Biochemist: The target is bacterial thioredoxin: MATTNLTKENFGSTIEGTDVVLVDFWASWCGPCRRFGPIFEEASGRHDGVVFGKVDTEAEQDLAFALDIQSIPTIMAFRAGVLVFRHSGLLNGAQVDDLVKQVKELDPEKLKEKVREGSAD

The starting nanobody is: EVQLVESGGGLVQAGGSLRLSCAASAFTVGYIAMYWYRQAPGKQRVVVASIGAVGLTDYSNSVKGRFTISRDNAKNTVYLQMNSLKPEDTAVYYCARLSVSGLRLSFHWGQGTQVTVSS

This is the structural model for those sequences.
Amino acid sequence: MATTNLTKENFGSTIEGTDVVLVDFWASWCGPCRRFGPIFEEASGRHDGVVFGKVDTEAEQDLAFALDIQSIPTIMAFRAGVLVFRHSGLLNGAQVDDLVKQVKELDPEKLKEKVREGSAD
Amino acid sequence: EVQLVESGGGLVQAGGSLRLSCAASAFTVGYIAMYWYRQAPGKQRVVVASIGAVGLTDYSNSVKGRFTISRDNAKNTVYLQMNSLKPEDTAVYYCARLSVSGLRLSFHWGQGTQVTVSS
């Protein structure tokens, strides 16, 4: 599966409509982002049922600001609509695969319970 | 540093209305999920309303149709309009956001505002 461009118009519906979403926040001027892009794209082909979204932070400055993106690349992951992972910096392909595995292993009913009760790890 | 300050609580008779405010600093409320929780005496804190990144709202069954969550991005403030208040709505109300680093989840809470509904 190829990557999907995310904007402020489709970001929320994508996150809420998909069990697992990974997001790469990037910009064309960012050297490490250009190295990560192919890694992220290749990983999208290994993980059916996972949305691999990309946010161009130059085109989506309001979205990036609202999500407090202070450096790029930043990688986020969502499980059942809940933000469960955030990391600024490069990941290699094995790290992306491991992240997908760990996110899939999160029980969505336990996550909903944590949010309902306001409890954390 | 992230801060959330609730206000607008108080004493109100059953059937009355209150509007709670949550002023945020050090982040923008407009594109992340924001939550209102309440904690009644002797009970666990539970979510009553949420507003998502695109403005989709959700409510607990106990407040549906009576409470409305909203936000004003220009003021960086989230509101909870509470109508048709009942004595069982008596609680400390908290504004919250989720925070994540790596795979670790936490919540940022405000200090809370007391709502008391008399019969």

How does it sit?

Structural biologist: Numbering each chain sequentially, CDR3 lies along the target's Leu83–Arg86 strand, CDR1 meets its Lys8, Leu63 and Ala66, and CDR2 touches its Gly12. Framework residues rest against the target's C-terminal region. All structures and binding effects here are computed, not measured.

Biochemist: The first round is Gly102→Phe in CDR3, where glycine shares a backbone hydrogen bond with target Arg86. Does it strengthen or weaken the complex?

Structural biologist: Weakens it, by prediction. No reliable pose emerges; perhaps this backbone pairing needs glycine's flexibility or small size.

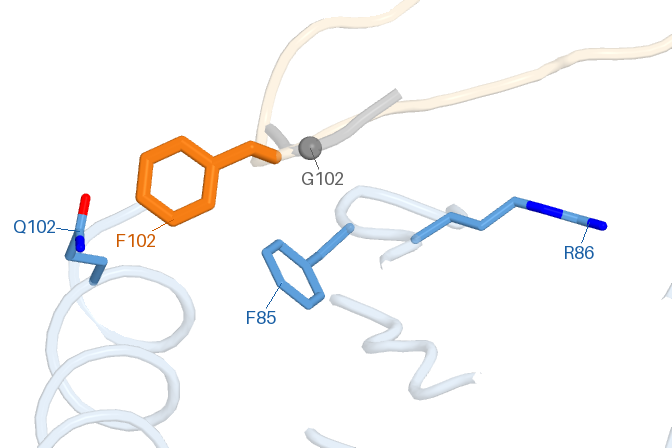
Gly102→Phe, with the old residue gray, the new orange, and target Phe85, Arg86 and Gln102 blue. Only one of the repeated predictions is pictured each time, with dashes for its possible hydrogen bonds; the description keeps to bonds found in a majority of the models.

Biochemist: Binder Leu103 rests against target Phe85 and Gln102. Is complex formation favoured or disfavoured by Leu103→Ser?

Structural biologist: Neither, in the predictions. Serine only grazes target Val84 and Phe85, suggesting leucine's packing adds little. Leucine stays.

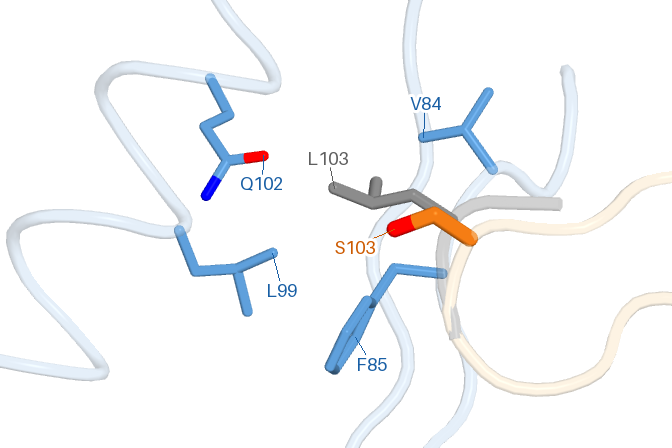
Leu103→Ser beside target Val84, Phe85, Leu99 and Gln102.

Biochemist: Ala26 in CDR1 has no steady target contact. Is binding gained or reduced with Ala26→Gly?

Structural biologist: Predicted binding is about unchanged, so alanine stays. Glycine makes no steady contact either, and packing lost elsewhere, against target Val84 and Val115, apparently costs little.

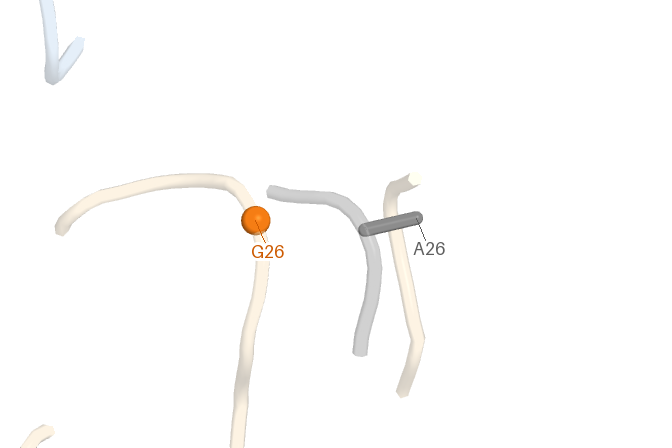
Ala26→Gly, with no target residue near enough to draw.

Biochemist: Leu98 in CDR3 brushes target Val82 and Leu83. What does Leu98→Val do to binding?

Structural biologist: It weakens predicted binding and leaves the pose uncertain. Such light contacts hardly explain that; leucine may help shape the loop.

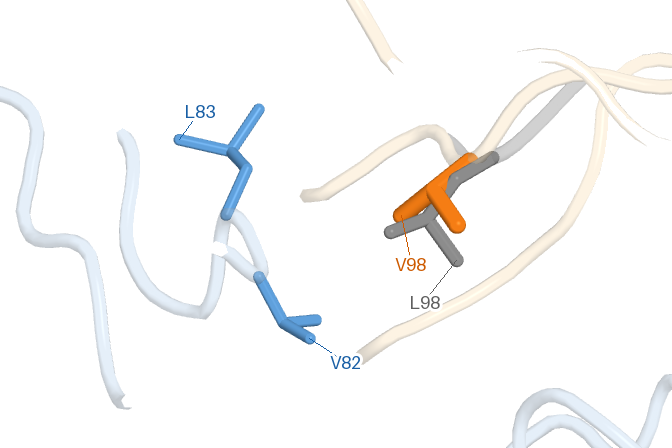
Leu98→Val beside target Val82 and Leu83.

Biochemist: Tyr31 in CDR1 lies against target Lys8, Leu63 and Ala66. Does Tyr31→Phe strengthen or weaken the complex?

Structural biologist: Neither, as modelled. Phenylalanine keeps those contacts, so the ring probably matters more than the hydroxyl. Tyrosine stays.

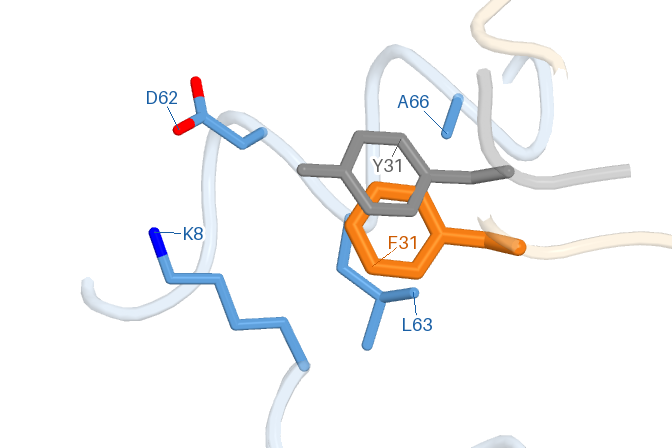
Tyr31→Phe beside target Lys8, Asp62, Leu63 and Ala66.

Biochemist: Val100 in CDR3 nestles against target Leu83, Val84, Phe85 and Arg86. Does Val100→Ile favour or disfavour the complex?

Structural biologist: The prediction disfavours it, and no convincing pose remains. The fit may be too snug for an extra carbon.

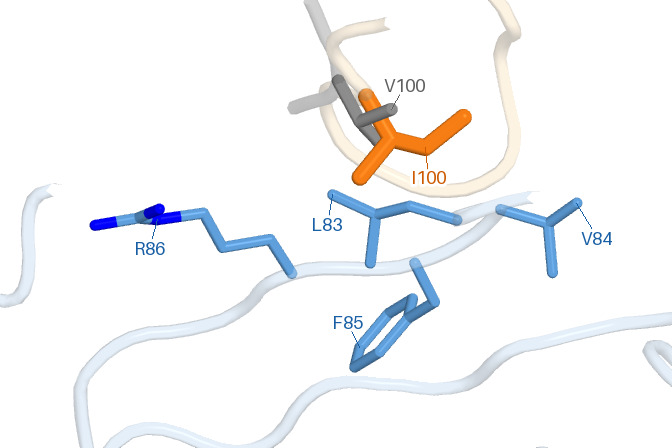
Val100→Ile beside the target's Leu83–Arg86 strand.

Biochemist: Back to binder Leu103, against target Phe85 and Gln102. Is binding gained or reduced with Leu103→Tyr?

Structural biologist: Gained, by prediction, making this the best design so far. Tyrosine keeps both contacts and reaches target Leu99, although binder Tyr37 loses its packing against target Val115. The broad ring probably fills the space between the target's strand and helix better.

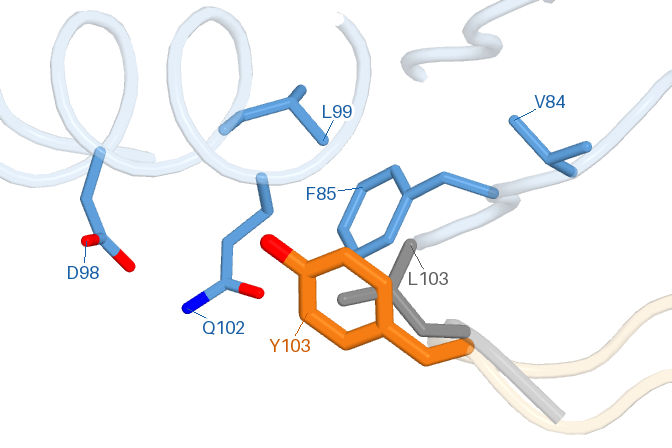
Leu103→Tyr beside target Phe85, Leu99 and Gln102.

Biochemist: In that design, binder Arg97 just grazes target Ala66. What does Arg97→Tyr do?

Structural biologist: Nothing notable; computed binding holds steady. Tyrosine finds no lasting contact, so it seems to offer nothing new. Arginine stays.

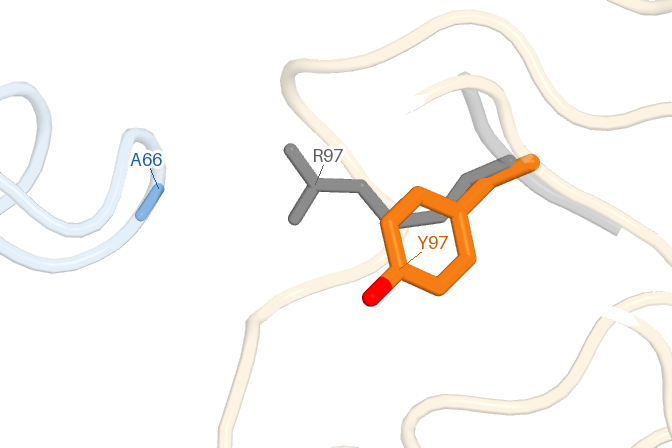
Arg97→Tyr near target Ala66.

Biochemist: Phe107 in CDR3 sits on target Gly118. Does Phe107→Tyr strengthen or weaken the complex?

Structural biologist: It weakens the modelled complex, which has no dependable pose. Glycine lets a ring approach the backbone closely, possibly leaving no room for a hydroxyl.

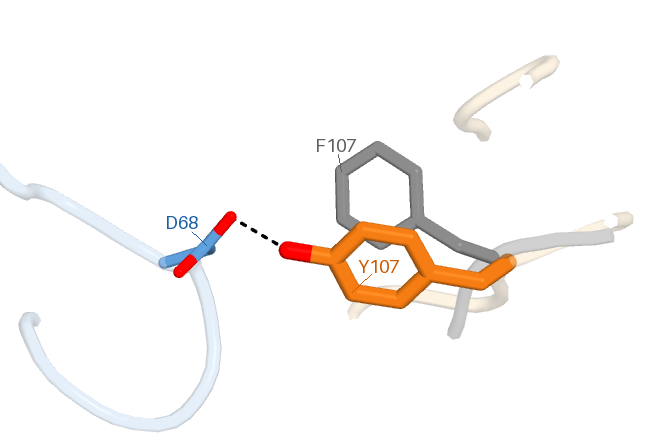
Phe107→Tyr, with the old binder laid onto the new pose and target Asp68 drawn.

Biochemist: Val54 in CDR2 touches target Gly12, Ser13 and Glu16, and its backbone hydrogen-bonds to that glutamate. Is complex formation favoured or disfavoured by Val54→Ser?

Structural biologist: Strongly favoured, in the predictions; it joins Tyr103 in the best design so far. Serine keeps the Gly12 contact and the backbone bond, and adds a side-chain hydrogen bond to Glu16. A small hydroxyl donor probably suits that carboxylate better than a greasy side chain does.

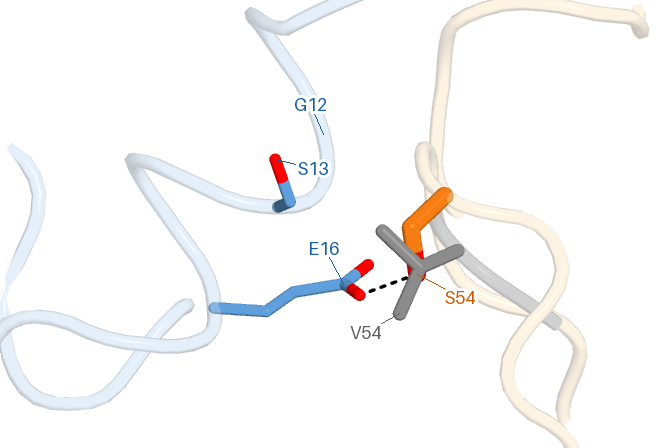
Val54→Ser beside target Gly12, Ser13 and Glu16.

Biochemist: Nearby, binder Gly52 scarcely reaches target Glu16. Is binding gained or reduced with Gly52→Tyr?

Structural biologist: Predicted binding is reduced. Tyrosine also only brushes Glu16, so contacts don't explain it; a side chain here may distort CDR2.

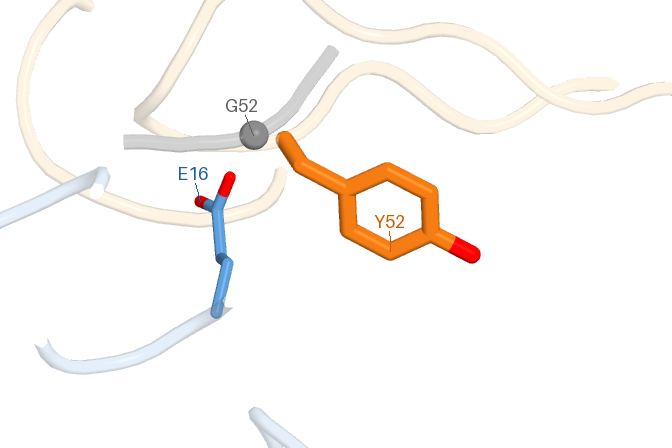
Gly52→Tyr near target Glu16.

Biochemist: Binder Tyr31 now contacts target Lys8, Asp62, Leu63 and Ala66. What does Tyr31→Glu do?

Structural biologist: It greatly weakens computed binding, leaving no trustworthy pose. Unlike phenylalanine, glutamate gives up the ring, and its charge may be unwelcome beside Asp62 and Leu63, despite Lys8.

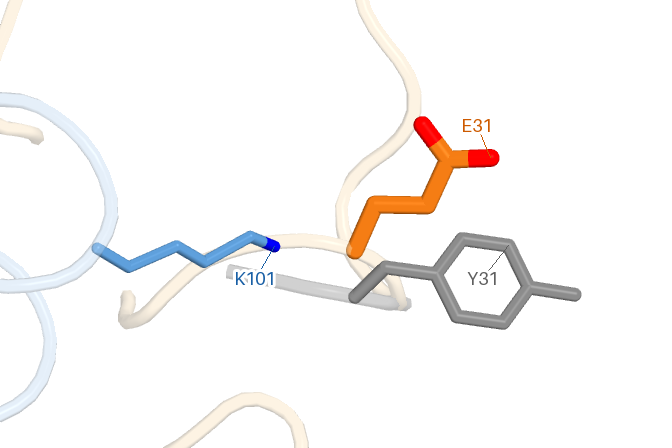
Tyr31→Glu, with the old binder laid onto the new pose and target Lys101 drawn.

Biochemist: This round pairs Arg97→Leu with Leu105→Gln. The arginine grazes target Ala66, while Leu105 shares a backbone hydrogen bond with target Asp121. Is the complex stronger or weaker?

Structural biologist: Weaker, as modelled. Leu97 has no steady contact. Gln105 keeps the Asp121 bond and adds one to target Leu83's backbone, but binder Leu98 stops packing against Leu83. An added hydrogen bond guarantees nothing, though neither mutation can be blamed alone.

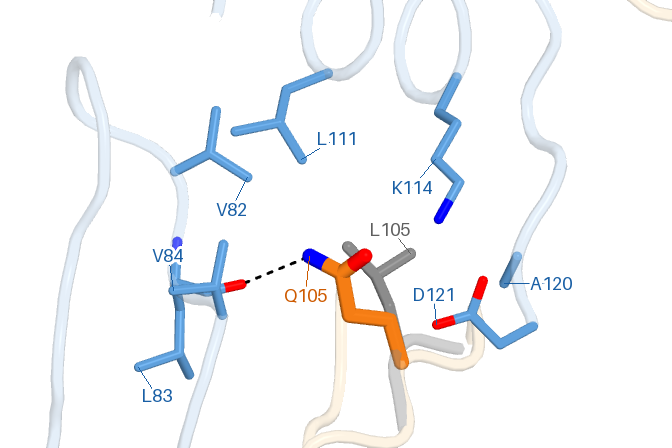
Leu105→Gln beside target Leu83, Lys114 and Asp121.

Biochemist: Binder Tyr103 touches target Phe85, Leu99 and Gln102, and now hydrogen-bonds to Gln102. Does Tyr103→Gln favour or disfavour the complex?

Structural biologist: The prediction strongly disfavours it. Glutamine keeps the hydrogen bond and the Phe85 contact but loses the other packing, which points to the ring as tyrosine's main contribution.

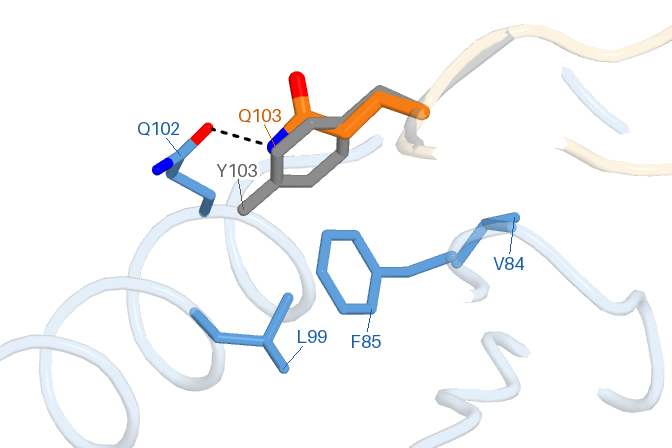
Tyr103→Gln beside target Val84, Phe85, Leu99 and Gln102.

Biochemist: Arg104 in CDR3 lightly touches target Asp121. Is binding gained or reduced with Arg104→Glu?

Structural biologist: Reduced, by prediction. Glutamate makes no lasting contact, and binder Leu105 loses its backbone bond to Asp121. The reversed charge plausibly repels the target's acidic end.

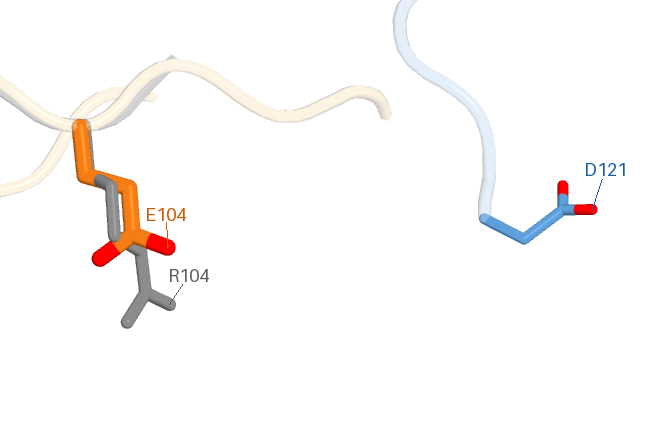
Arg104→Glu near target Asp121.

Biochemist: Binder Val100 still sits against target Leu83 through Arg86. What does Val100→Leu do?

Structural biologist: It sharply weakens predicted binding, with no settled pose. Since isoleucine also loses, size and shape seem to matter here beyond hydrophobicity.

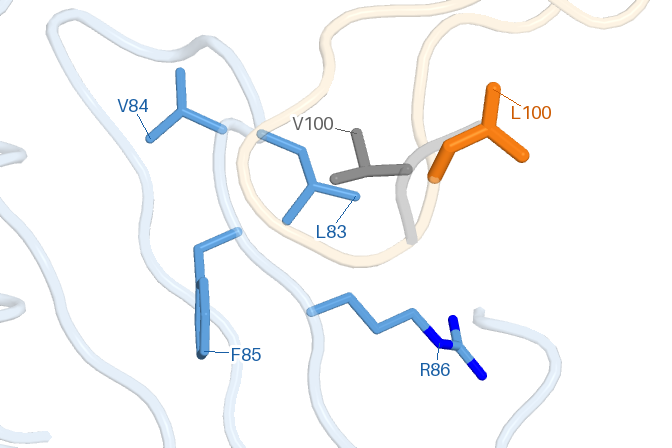
Val100→Leu beside the target's Leu83–Arg86 strand.

Biochemist: Next come Leu105→Met and Ser106→Gly together. The leucine has its backbone bond to target Asp121, and the serine skims target Ala120. Do they strengthen or weaken the complex?

Structural biologist: They strengthen the modelled complex, giving a new best design so far. Met105 lies against target Lys114 and Val115 and gains further backbone bonding to Asp121. Gly106 still skims Ala120, and binder Leu98 loses its packing against target Leu83. Flexible methionine may fit the helix better, or glycine may relax the loop; their effects aren't separated.

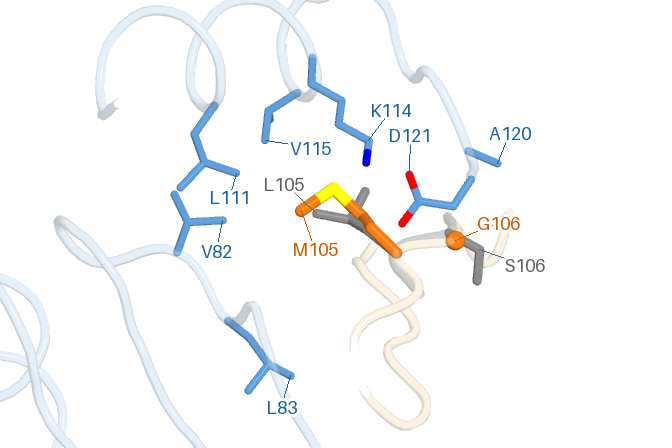
Leu105→Met and Ser106→Gly beside target Lys114, Val115, Ala120 and Asp121.

Biochemist: Binder Gly52 still only grazes target Glu16. Is complex formation favoured or disfavoured by Gly52→Arg?

Structural biologist: Disfavoured, in the predictions. Arginine settles against Glu16, but binder Thr28 loses its packing with target Phe65, and binder Ser54 with target Gly12. As with tyrosine, bulk here may displace the loops, even with a complementary charge.

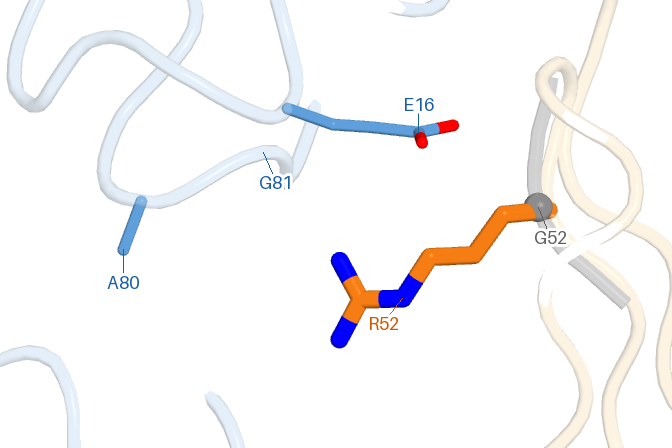
Gly52→Arg beside target Glu16, Ala80 and Gly81.

Biochemist: Which design comes out best overall?

Structural biologist: The one carrying Val54→Ser, Leu103→Tyr, Leu105→Met and Ser106→Gly, predicted to bind far better than the start, with a confidently modelled interface: EVQLVESGGGLVQAGGSLRLSCAASAFTVGYIAMYWYRQAPGKQRVVVASIGASGLTDYSNSVKGRFTISRDNAKNTVYLQMNSLKPEDTAVYYCARLSVSGYRMGFHWGQGTQVTVSS

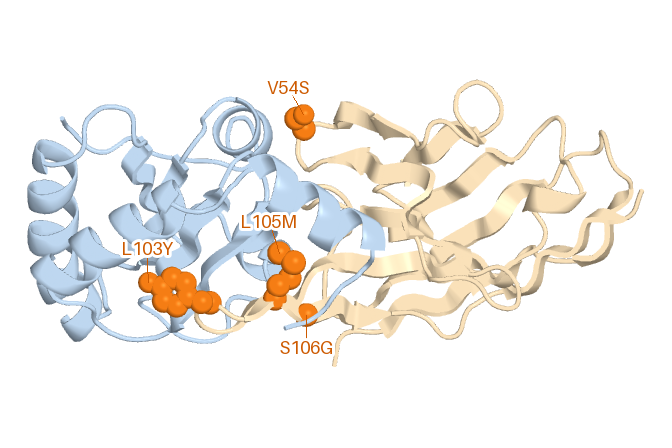
The final complex, with the target pale blue, the binder pale orange and side chains that differ from the start as orange spheres.

Biochemist: So what does this target want from a binder?

Structural biologist: Along the target's Leu83–Arg86 strand, the predictions favour a CDR3 with compact Val100, Gly102 pairing backbones, and aromatic Tyr103 reaching across to target Leu99 and Gln102. They also favour a ring at binder position 31 against target Leu63 and Ala66, and a small hydrogen-bond donor at 54 for target Glu16. The target's C-terminal region is best met by binder Phe107 and the Met105–Gly106 pair, alongside framework Tyr37, Val47 and Trp109, whose importance is untested.

On the binder, the predictions argue against bulk at 52 or 102, enlarging Val100, shortening Leu98, adding a hydroxyl to Phe107, placing acids at 31 or 104, and giving up the ring at 103, even when its hydrogen bond survives.